Client: The target is a VOC domain-containing protein from Chloroflexota.

Target sequence: MMRFKHYTIAVHDLGSAVQNYKNLFGMDALNEPQHNDIGNFDSVSMGYEGKTVLQLIQSSSEDTPVARLMRDRVNEFNPHGEGVYLLAFEADDPEELAHNIESHGGRITRIPGSTNFFVHPTSSNFGFMEIFPTPK

Starting binder: RRRRRRRRRIRRRLLEILREEEKKNPNADPDEIMRTAAEAYFEAVKSISGGLSDDDAANETRNFLLFLYFFYPDFDSLKDLIKFLESQ

Predicted structure:
């Protein structure tokens, strides 16, 4: 079976967003900001008692996937295009899930060197899902 | 500065691998293209970053796949993928 793990939110200002989630929801920042070289963004895991609920990410420049997605979302009510970026799930048997997806015409992309896979966005109504194995 | 140079070397190696794969399979479908991209990126990262663990290389590869999904989740050919990457 599949369970929700956490999600990722793209934000305009990481420091402000971290403080906002601390103040509004009582969350902890579970790590120092981490830089992702490929996506060129910084991230902080937020949650309770060491358990991540979500990750906040901020693009390091205007020419990143995160920044371009945010630009596409801009409107009068959301001037920075902030919002959900990725949904992470756990599966007890990722291979069984992958086979079931494919047997119903769904599409996946496996991640070399990992047991993780992405559900192709067109198969998940652009939910941008990544499947992790349930920890043992 | 070191990050920028490393990214350029990975990109160069990635494109080399993809050009060879395009010769081998010019009619790859979109799923084969994405799998080939993931495998090529994983190989490129490991070749440029000697001693990098499989877990770290996998993490960089997952971020590359997310990058592709946000811009162009389906490519009609490896040639189109290569052109896209060359423009980045």
């Amino acid at each position: 079976m599949m369970r929700f793990k956490h999600y990722t939110i793209a934000v305009h200002d990481l420091g402000s967003a971290v403080q906002n989630y601390k103040n509004l929801f009582g969350m902890d920042a579970l790590n120092e900001p981490q830089h992702n070289d490929i996506g060129n963004f910084d991230s902080v895991s937020m949650g309770y008692e060491g358990k991540t609920v979500l990750q906040l990410i901020q693009s390091s420049s205007e020419d990143t996937p995160v920044a371009r997605l945010m630009r596409d979302r801009v409107n009068e009510f959301n001037p920075h295009g902030e919002g959900v970026y990725l949904l992470a799930f756990e599966a007890d048997d990722p291979e069984e899930l992958a086979h079931n997806i494919e047997s119903h015409g769904g599409r996946i992309t496996r991640i070399p060197g990992s047991t993780n896979f992405f559900v192709h966005p067109t198969s998940s109504n652009f939910g941008f899902m990544e499947i992790f194995p349930t920890p043992k | 500065r070191r990050r920028r140079r490393r990214r350029r070397r990975i990109r160069r190696r990635l494109l080399e691998i993809l050009r060879e794969e395009e010769k081998k399979n010019p009619n790859a479908d979109p799923d084969e293209i994405m799998r080939t991209a993931a495998e090529a990126y994983f190989e490129a990262v490991k070749s440029i970053s000697g001693g990098l663990s499989d877990d770290d290389a996998a993490n960089e590869t997952r971020n590359f796949l997310l990058f592709l999904y946000f811009f162009y989740p389906d490519f009609d050919s490896l040639k189109d993928l290569i052109k896209f990457l060359e423009s980045q």

Consultant: The structures and binding effects are all computed rather than measured, so they may be mistaken.

Client: Does the E39Q+L66K+D74E design lose or gain affinity relative to the starting binder?

Consultant: Neither, by prediction, so the start remains the parent sequence. In the binder's third helix, K66 keeps leucine's contacts with target L86 and F118 but loses Y85. Binder Q39 settles against target P112, and E74 preserves the salt bridge to target R107 and hydrogen bond to H120.

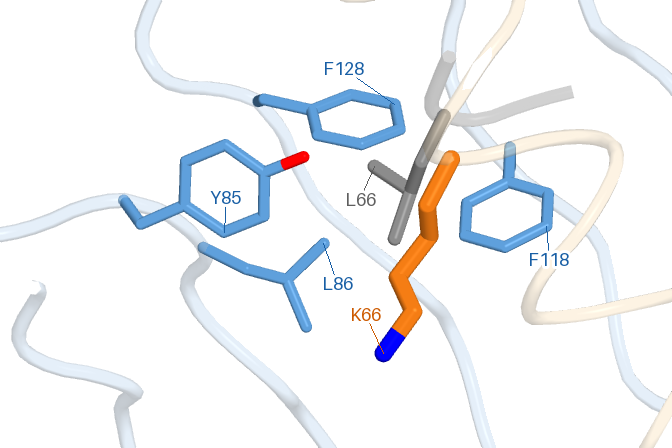
L66K beside target Y85, L86, F118 and F128, with the old side chain gray, the new one orange and target residues blue. The close-ups each come from a single predicted structure, whose polar contacts are dashed; the discussion ignores those that don't recur across predictions.

Client: True or false: with E22L+N63S+F71H, the binder no longer binds as well as the parent sequence.

Consultant: True, it is predicted to bind less well. In the parent sequence, N63 rests against target N36 and I38, F71 meets target P65 and R68, and E22 has no stable contact. The edited binder cannot be placed reliably, so the cause is unclear.

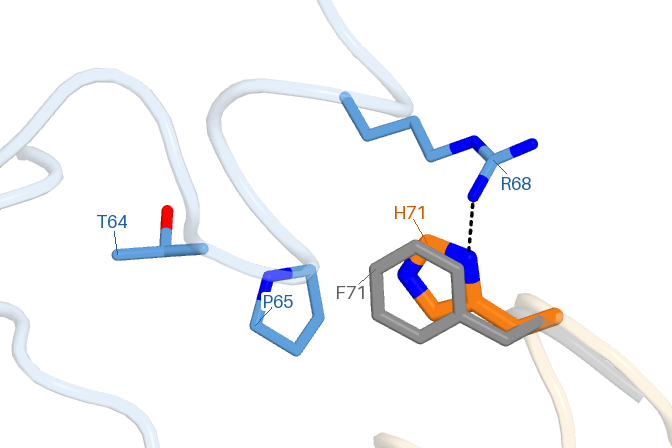
F71H near target T64, P65 and R68.

Client: Quick check on R7H+T61W+Y69M: gain, loss, or wash?

Consultant: A predicted loss. Binder R7 and T61 only graze the target, while Y69 hydrogen-bonds to target T109 and lies against F118, H120 and P121. Losing that ring or adding a bulky tryptophan could disturb the fit, but there is no dependable model of the new complex.

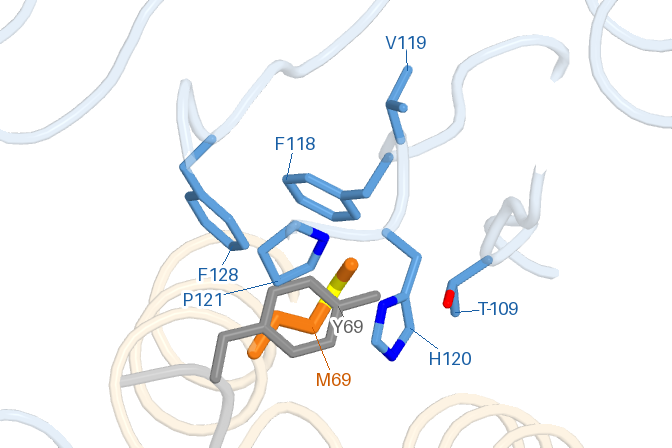
Y69M among target T109, F118, H120 and P121.

Client: Suppose someone swaps in E22A+F67A+Y69L. Is that an upgrade for binding?

Consultant: Yes, a large predicted upgrade, and this becomes the parent sequence. Binder L69 gives up tyrosine's hydrogen bond but nestles against target T109, F118 and P121, a mostly nonpolar patch that plausibly suits leucine. Binder A67 still touches target P65 with much less bulk, A22 stays off the interface, and L65 gains contact with target I111. No single edit can take the credit.

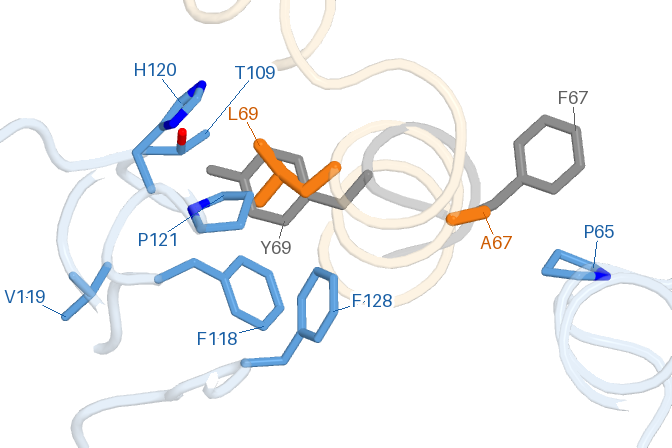
Y69L and F67A with target P65, T109, F118 and P121.

Client: Is binding diminished in the D54H+R62W+L65V design?

Consultant: Yes, greatly diminished in the prediction. Binder R62 normally forms a salt bridge with target E130 and lies along I111 and F118. Binder L65 covers target T109, I111 and F118, while D54 is peripheral. The new arrangement is uncertain, but removing the charge pair and shortening the leucine are both plausible costs.

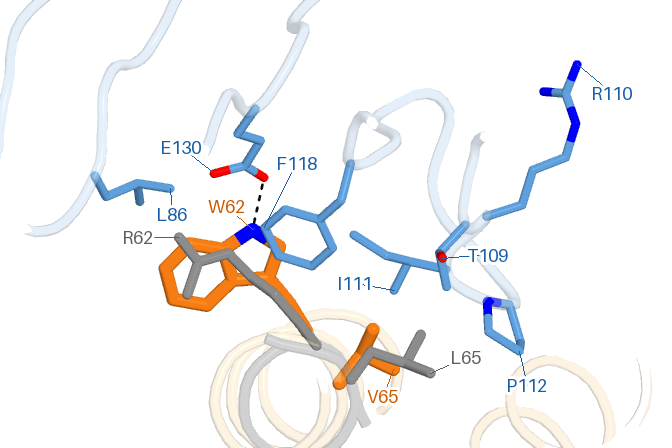
R62W and L65V with target T109, I111, F118 and E130.

Client: Does F71H alone lose or gain affinity relative to the parent sequence?

Consultant: Neither gain nor loss is predicted, so F71 stays. Phenylalanine touches target P65, R68 and L69, whereas histidine keeps only R68 and hydrogen-bonds to it. The polar bond may offset the lost packing.

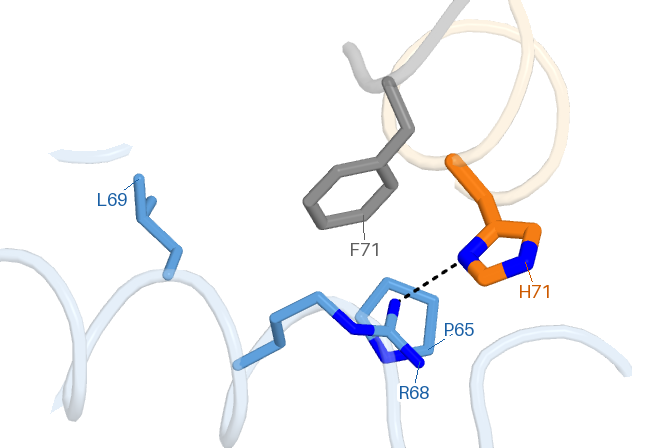
F71H beside target P65, R68 and L69.

Client: True or false: A38Y weakens binding.

Consultant: True, predicted binding is far weaker. A38, in the binder's second helix, sits directly against target P112. Tyrosine probably cannot fit where a methyl group does, though the design yields no trustworthy bound structure to confirm a clash.

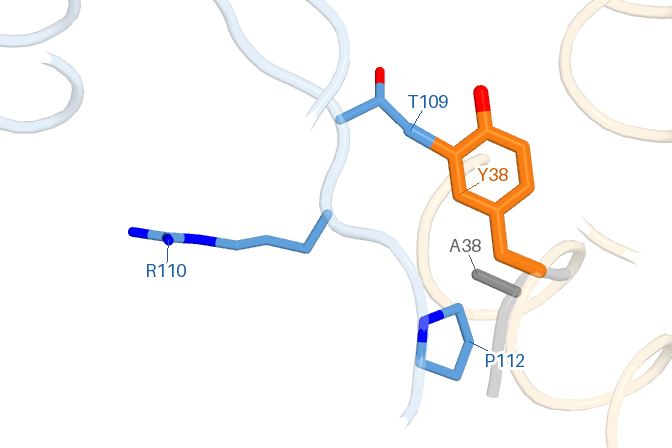
A38Y near target T109, R110 and P112.

Client: And Y41F+D55Q+L66A: gain, loss, or wash?

Consultant: A computed wash, and the parent sequence stands. Binder F41 engages target I38 more than tyrosine does, while Q55 loses a faint contact with target G113. Binder A66 keeps target F118 and trades Y85 and L86 for F128, suggesting that position 66 can manage without a large side chain.

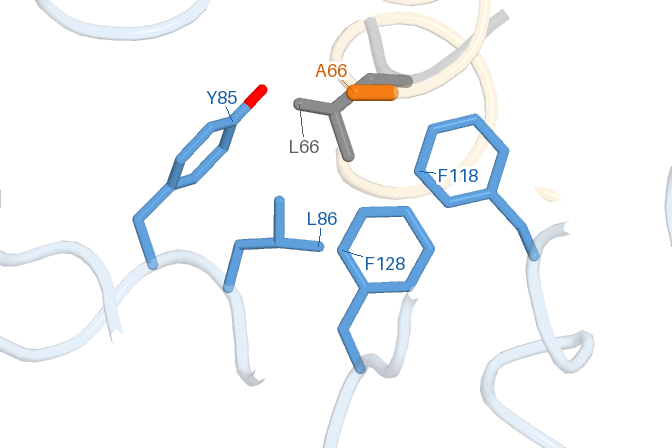
L66A with target Y85, L86, F118 and F128.

Client: Would swapping in A67Q be an upgrade?

Consultant: Yes, a predicted upgrade, and Q67 joins the parent sequence. Both side chains touch target P65. Meanwhile binder N63 loses a hydrogen bond to target N36, and binder F71 loses contact with P65, so the contacts do not explain the gain.

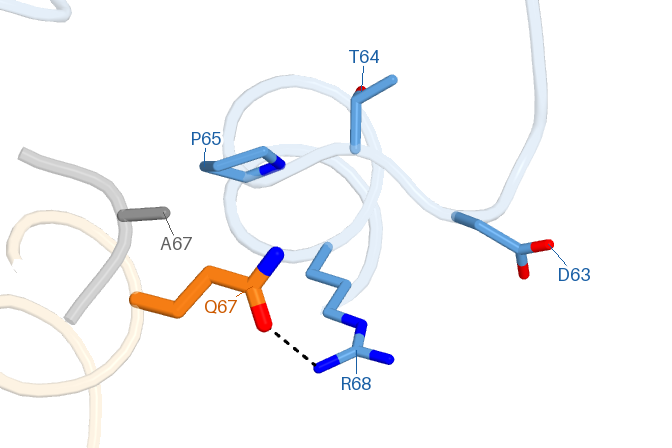
A67Q beside target D63, T64, P65 and R68.

Client: Is binding diminished with Q67M+F71H+P73W?

Consultant: Yes, it is expected to fall. Binder M67 still meets target P65, but H71 exchanges packing against target R68 and L69 for a hydrogen bond to R68. In the loop after the binder's third helix, W73 loses proline's backbone hydrogen bond to target H120 and its contact with P121. That may matter, although the edits are not separated here.

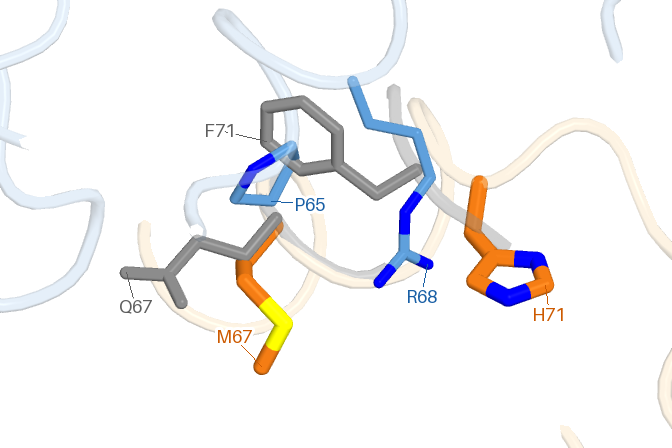
F71H and Q67M near target P65 and R68, with the old binder laid onto the new pose.

Client: Does the L66V design lose or gain affinity?

Consultant: It loses predicted affinity. Binder L66 touches target F118 in this parent sequence, and valine touches Y85 and F128 as well, so a longer list of contacts is no guarantee. Valine branches close to the backbone, which helices generally disfavor. That could explain why lysine and alanine seem tolerated here in the earlier combinations.

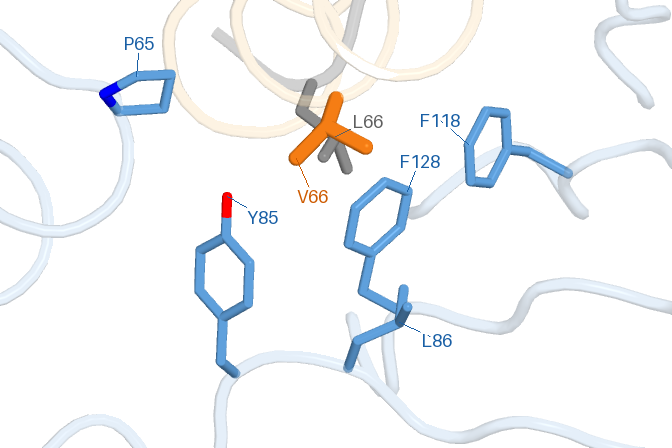
L66V among target Y85, L86, F118 and F128.

Client: True or false: E39L binds less well than the parent sequence.

Consultant: True, as modelled. In the binder's second helix, E39 only brushes target P112, while leucine rests against it. Glutamine makes that contact too, in a design with no net change, so the contact does not explain the loss. This edge position may simply prefer a polar residue.

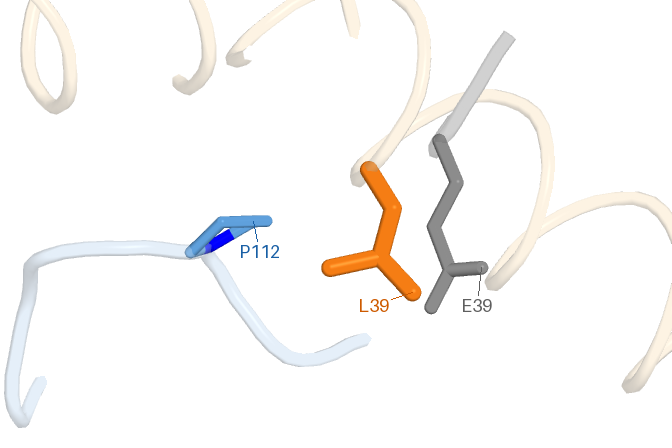
E39L beside target P112.

Client: Quick check on N59L+L66I+P73A: gain, loss, or wash?

Consultant: A large predicted loss. Binder L59 loses a light touch on target I38, and A73 keeps the backbone bond to target H120 but lets go of P121. Binder I66, like valine, adds target Y85 and F128 and branches near the backbone. That branching and the loss of proline's rigidity may both contribute.

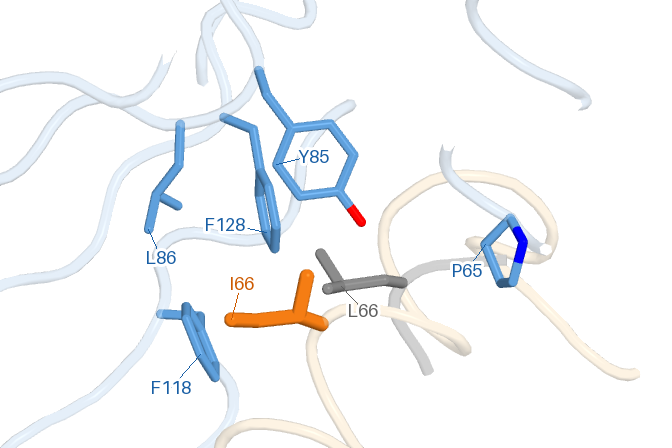
L66I with target Y85, L86, F118 and F128.

Client: Suppose someone introduces D55E+N59L+L65R. Is that an upgrade?

Consultant: No, a steep predicted downgrade, with no reliable placement on the target. Binder D55 and N59 are marginal contacts in the parent sequence, but L65 is tucked against target T109, I111 and F118. A long, charged arginine probably suits that largely nonpolar patch poorly.

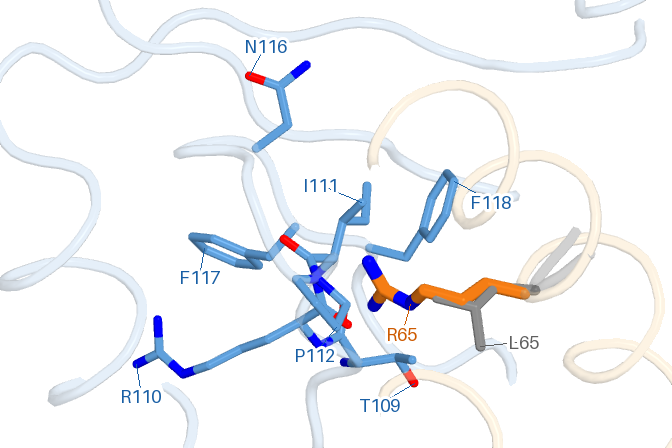
L65R near target T109, I111 and F118, with the variant laid onto the earlier design's pose.

Client: Is binding diminished in the R7L+A58S+E60M design?

Consultant: No, it is predicted to be enhanced, and all three edits enter the parent sequence. In the binder's third helix, S58 keeps alanine's contact with target G113 and adds a hydrogen bond to the backbone of P112. Binder M60 offers target I38 a greasier partner than glutamate, while position 7 has no lasting contact before or after. Either interface change could help, but neither is isolated.

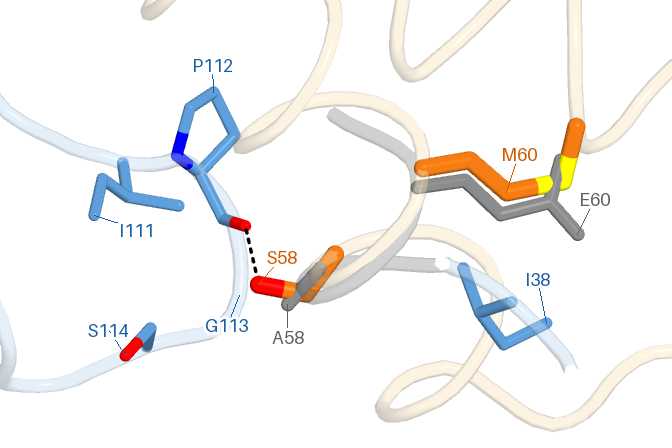
A58S and E60M with target I38, P112 and G113.

Client: Does F70L+F71H+P73W lose or gain affinity relative to that parent sequence?

Consultant: It loses computed affinity. Binder F70 spans target L69, Y85, L86 and F128, and leucine reaches only F128. Binder H71 adds hydrogen bonds to target D72 and the target's L69 backbone, and W73 this time keeps proline's contacts and adds target F126. The smaller side chain at 70 is therefore a likely suspect.

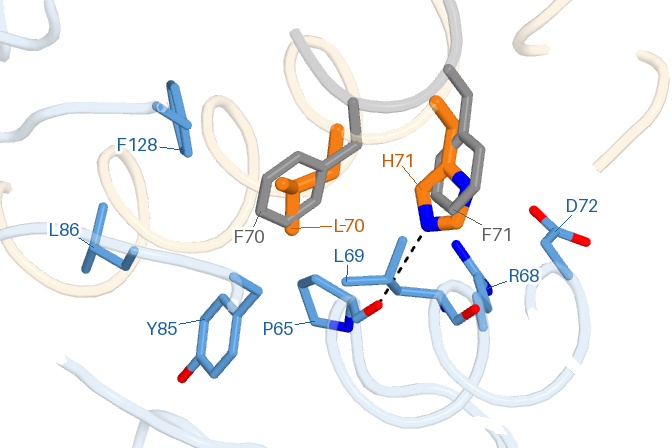
F70L and F71H among target R68, L69, D72, Y85, L86 and F128.

Client: True or false: with F70V, the binder no longer binds as well as the parent sequence.

Consultant: True, weaker binding is predicted, so F70 stays. Valine retains target L69 and F128 but loses Y85 and L86, and binder Q67 loses a hydrogen bond it makes to target R68 in the parent sequence. As with leucine, a smaller side chain seems unable to fill this hydrophobic pocket.

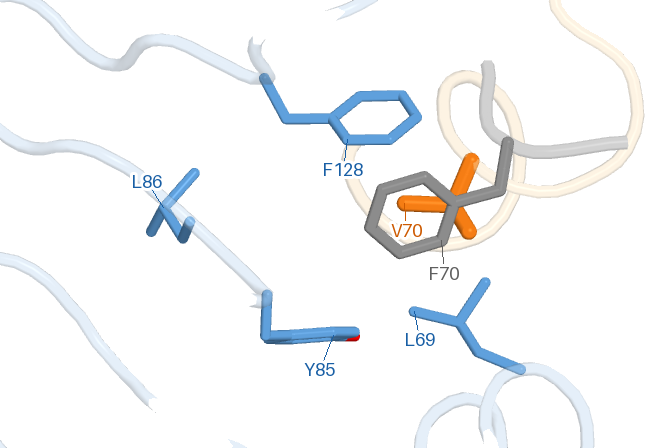
F70V with target L69, Y85, L86 and F128.

Client: Which design comes out best overall?

Consultant: The one carrying R7L+E22A+A58S+E60M+F67Q+Y69L relative to the start. It is predicted to bind far better, with a confidently modelled interface.

Final binder: RRRRRRLRRIRRRLLEILREEAKKNPNADPDEIMRTAAEAYFEAVKSISGGLSDDDASNMTRNFLLQLLFFYPDFDSLKDLIKFLESQ

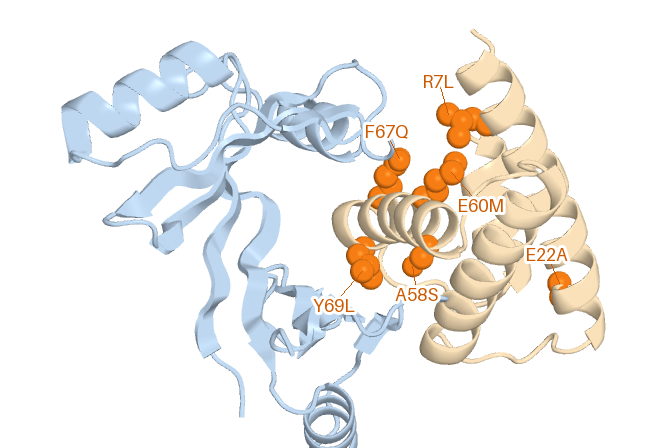
The whole final complex, with the target pale blue, the binder pale orange and side chains that differ from the start as orange spheres.

Client: What does this target want from a binder?

Consultant: The predictions favor a third helix that lays nonpolar side chains across the target's strands. Binder L65 and L69 cover the patch formed by target T109, I111, F118 and P121, and aromatic F70 reaches target Y85, L86 and F128. On the binder's second helix, a small A38 fits against target P112.

Polar contacts surround that core. Binder R62 pairs with target E130, binder D31 and D74 pair with target R107, and the binder's P73 backbone bonds to target H120. Glutamine is favored over alanine at binder position 67, and 71 accepts phenylalanine or histidine. Binder S58 near target P112 and M60 on target I38 also look suitable, though they, like binder L69, are supported only by combined edits.

The predictions argue against bulk at binder position 38, leucine at 39, branching near the backbone at 66 and a smaller residue at 70. Less directly, they disfavor replacing R62, L65 or P73, since every combination that does so is expected to bind less well.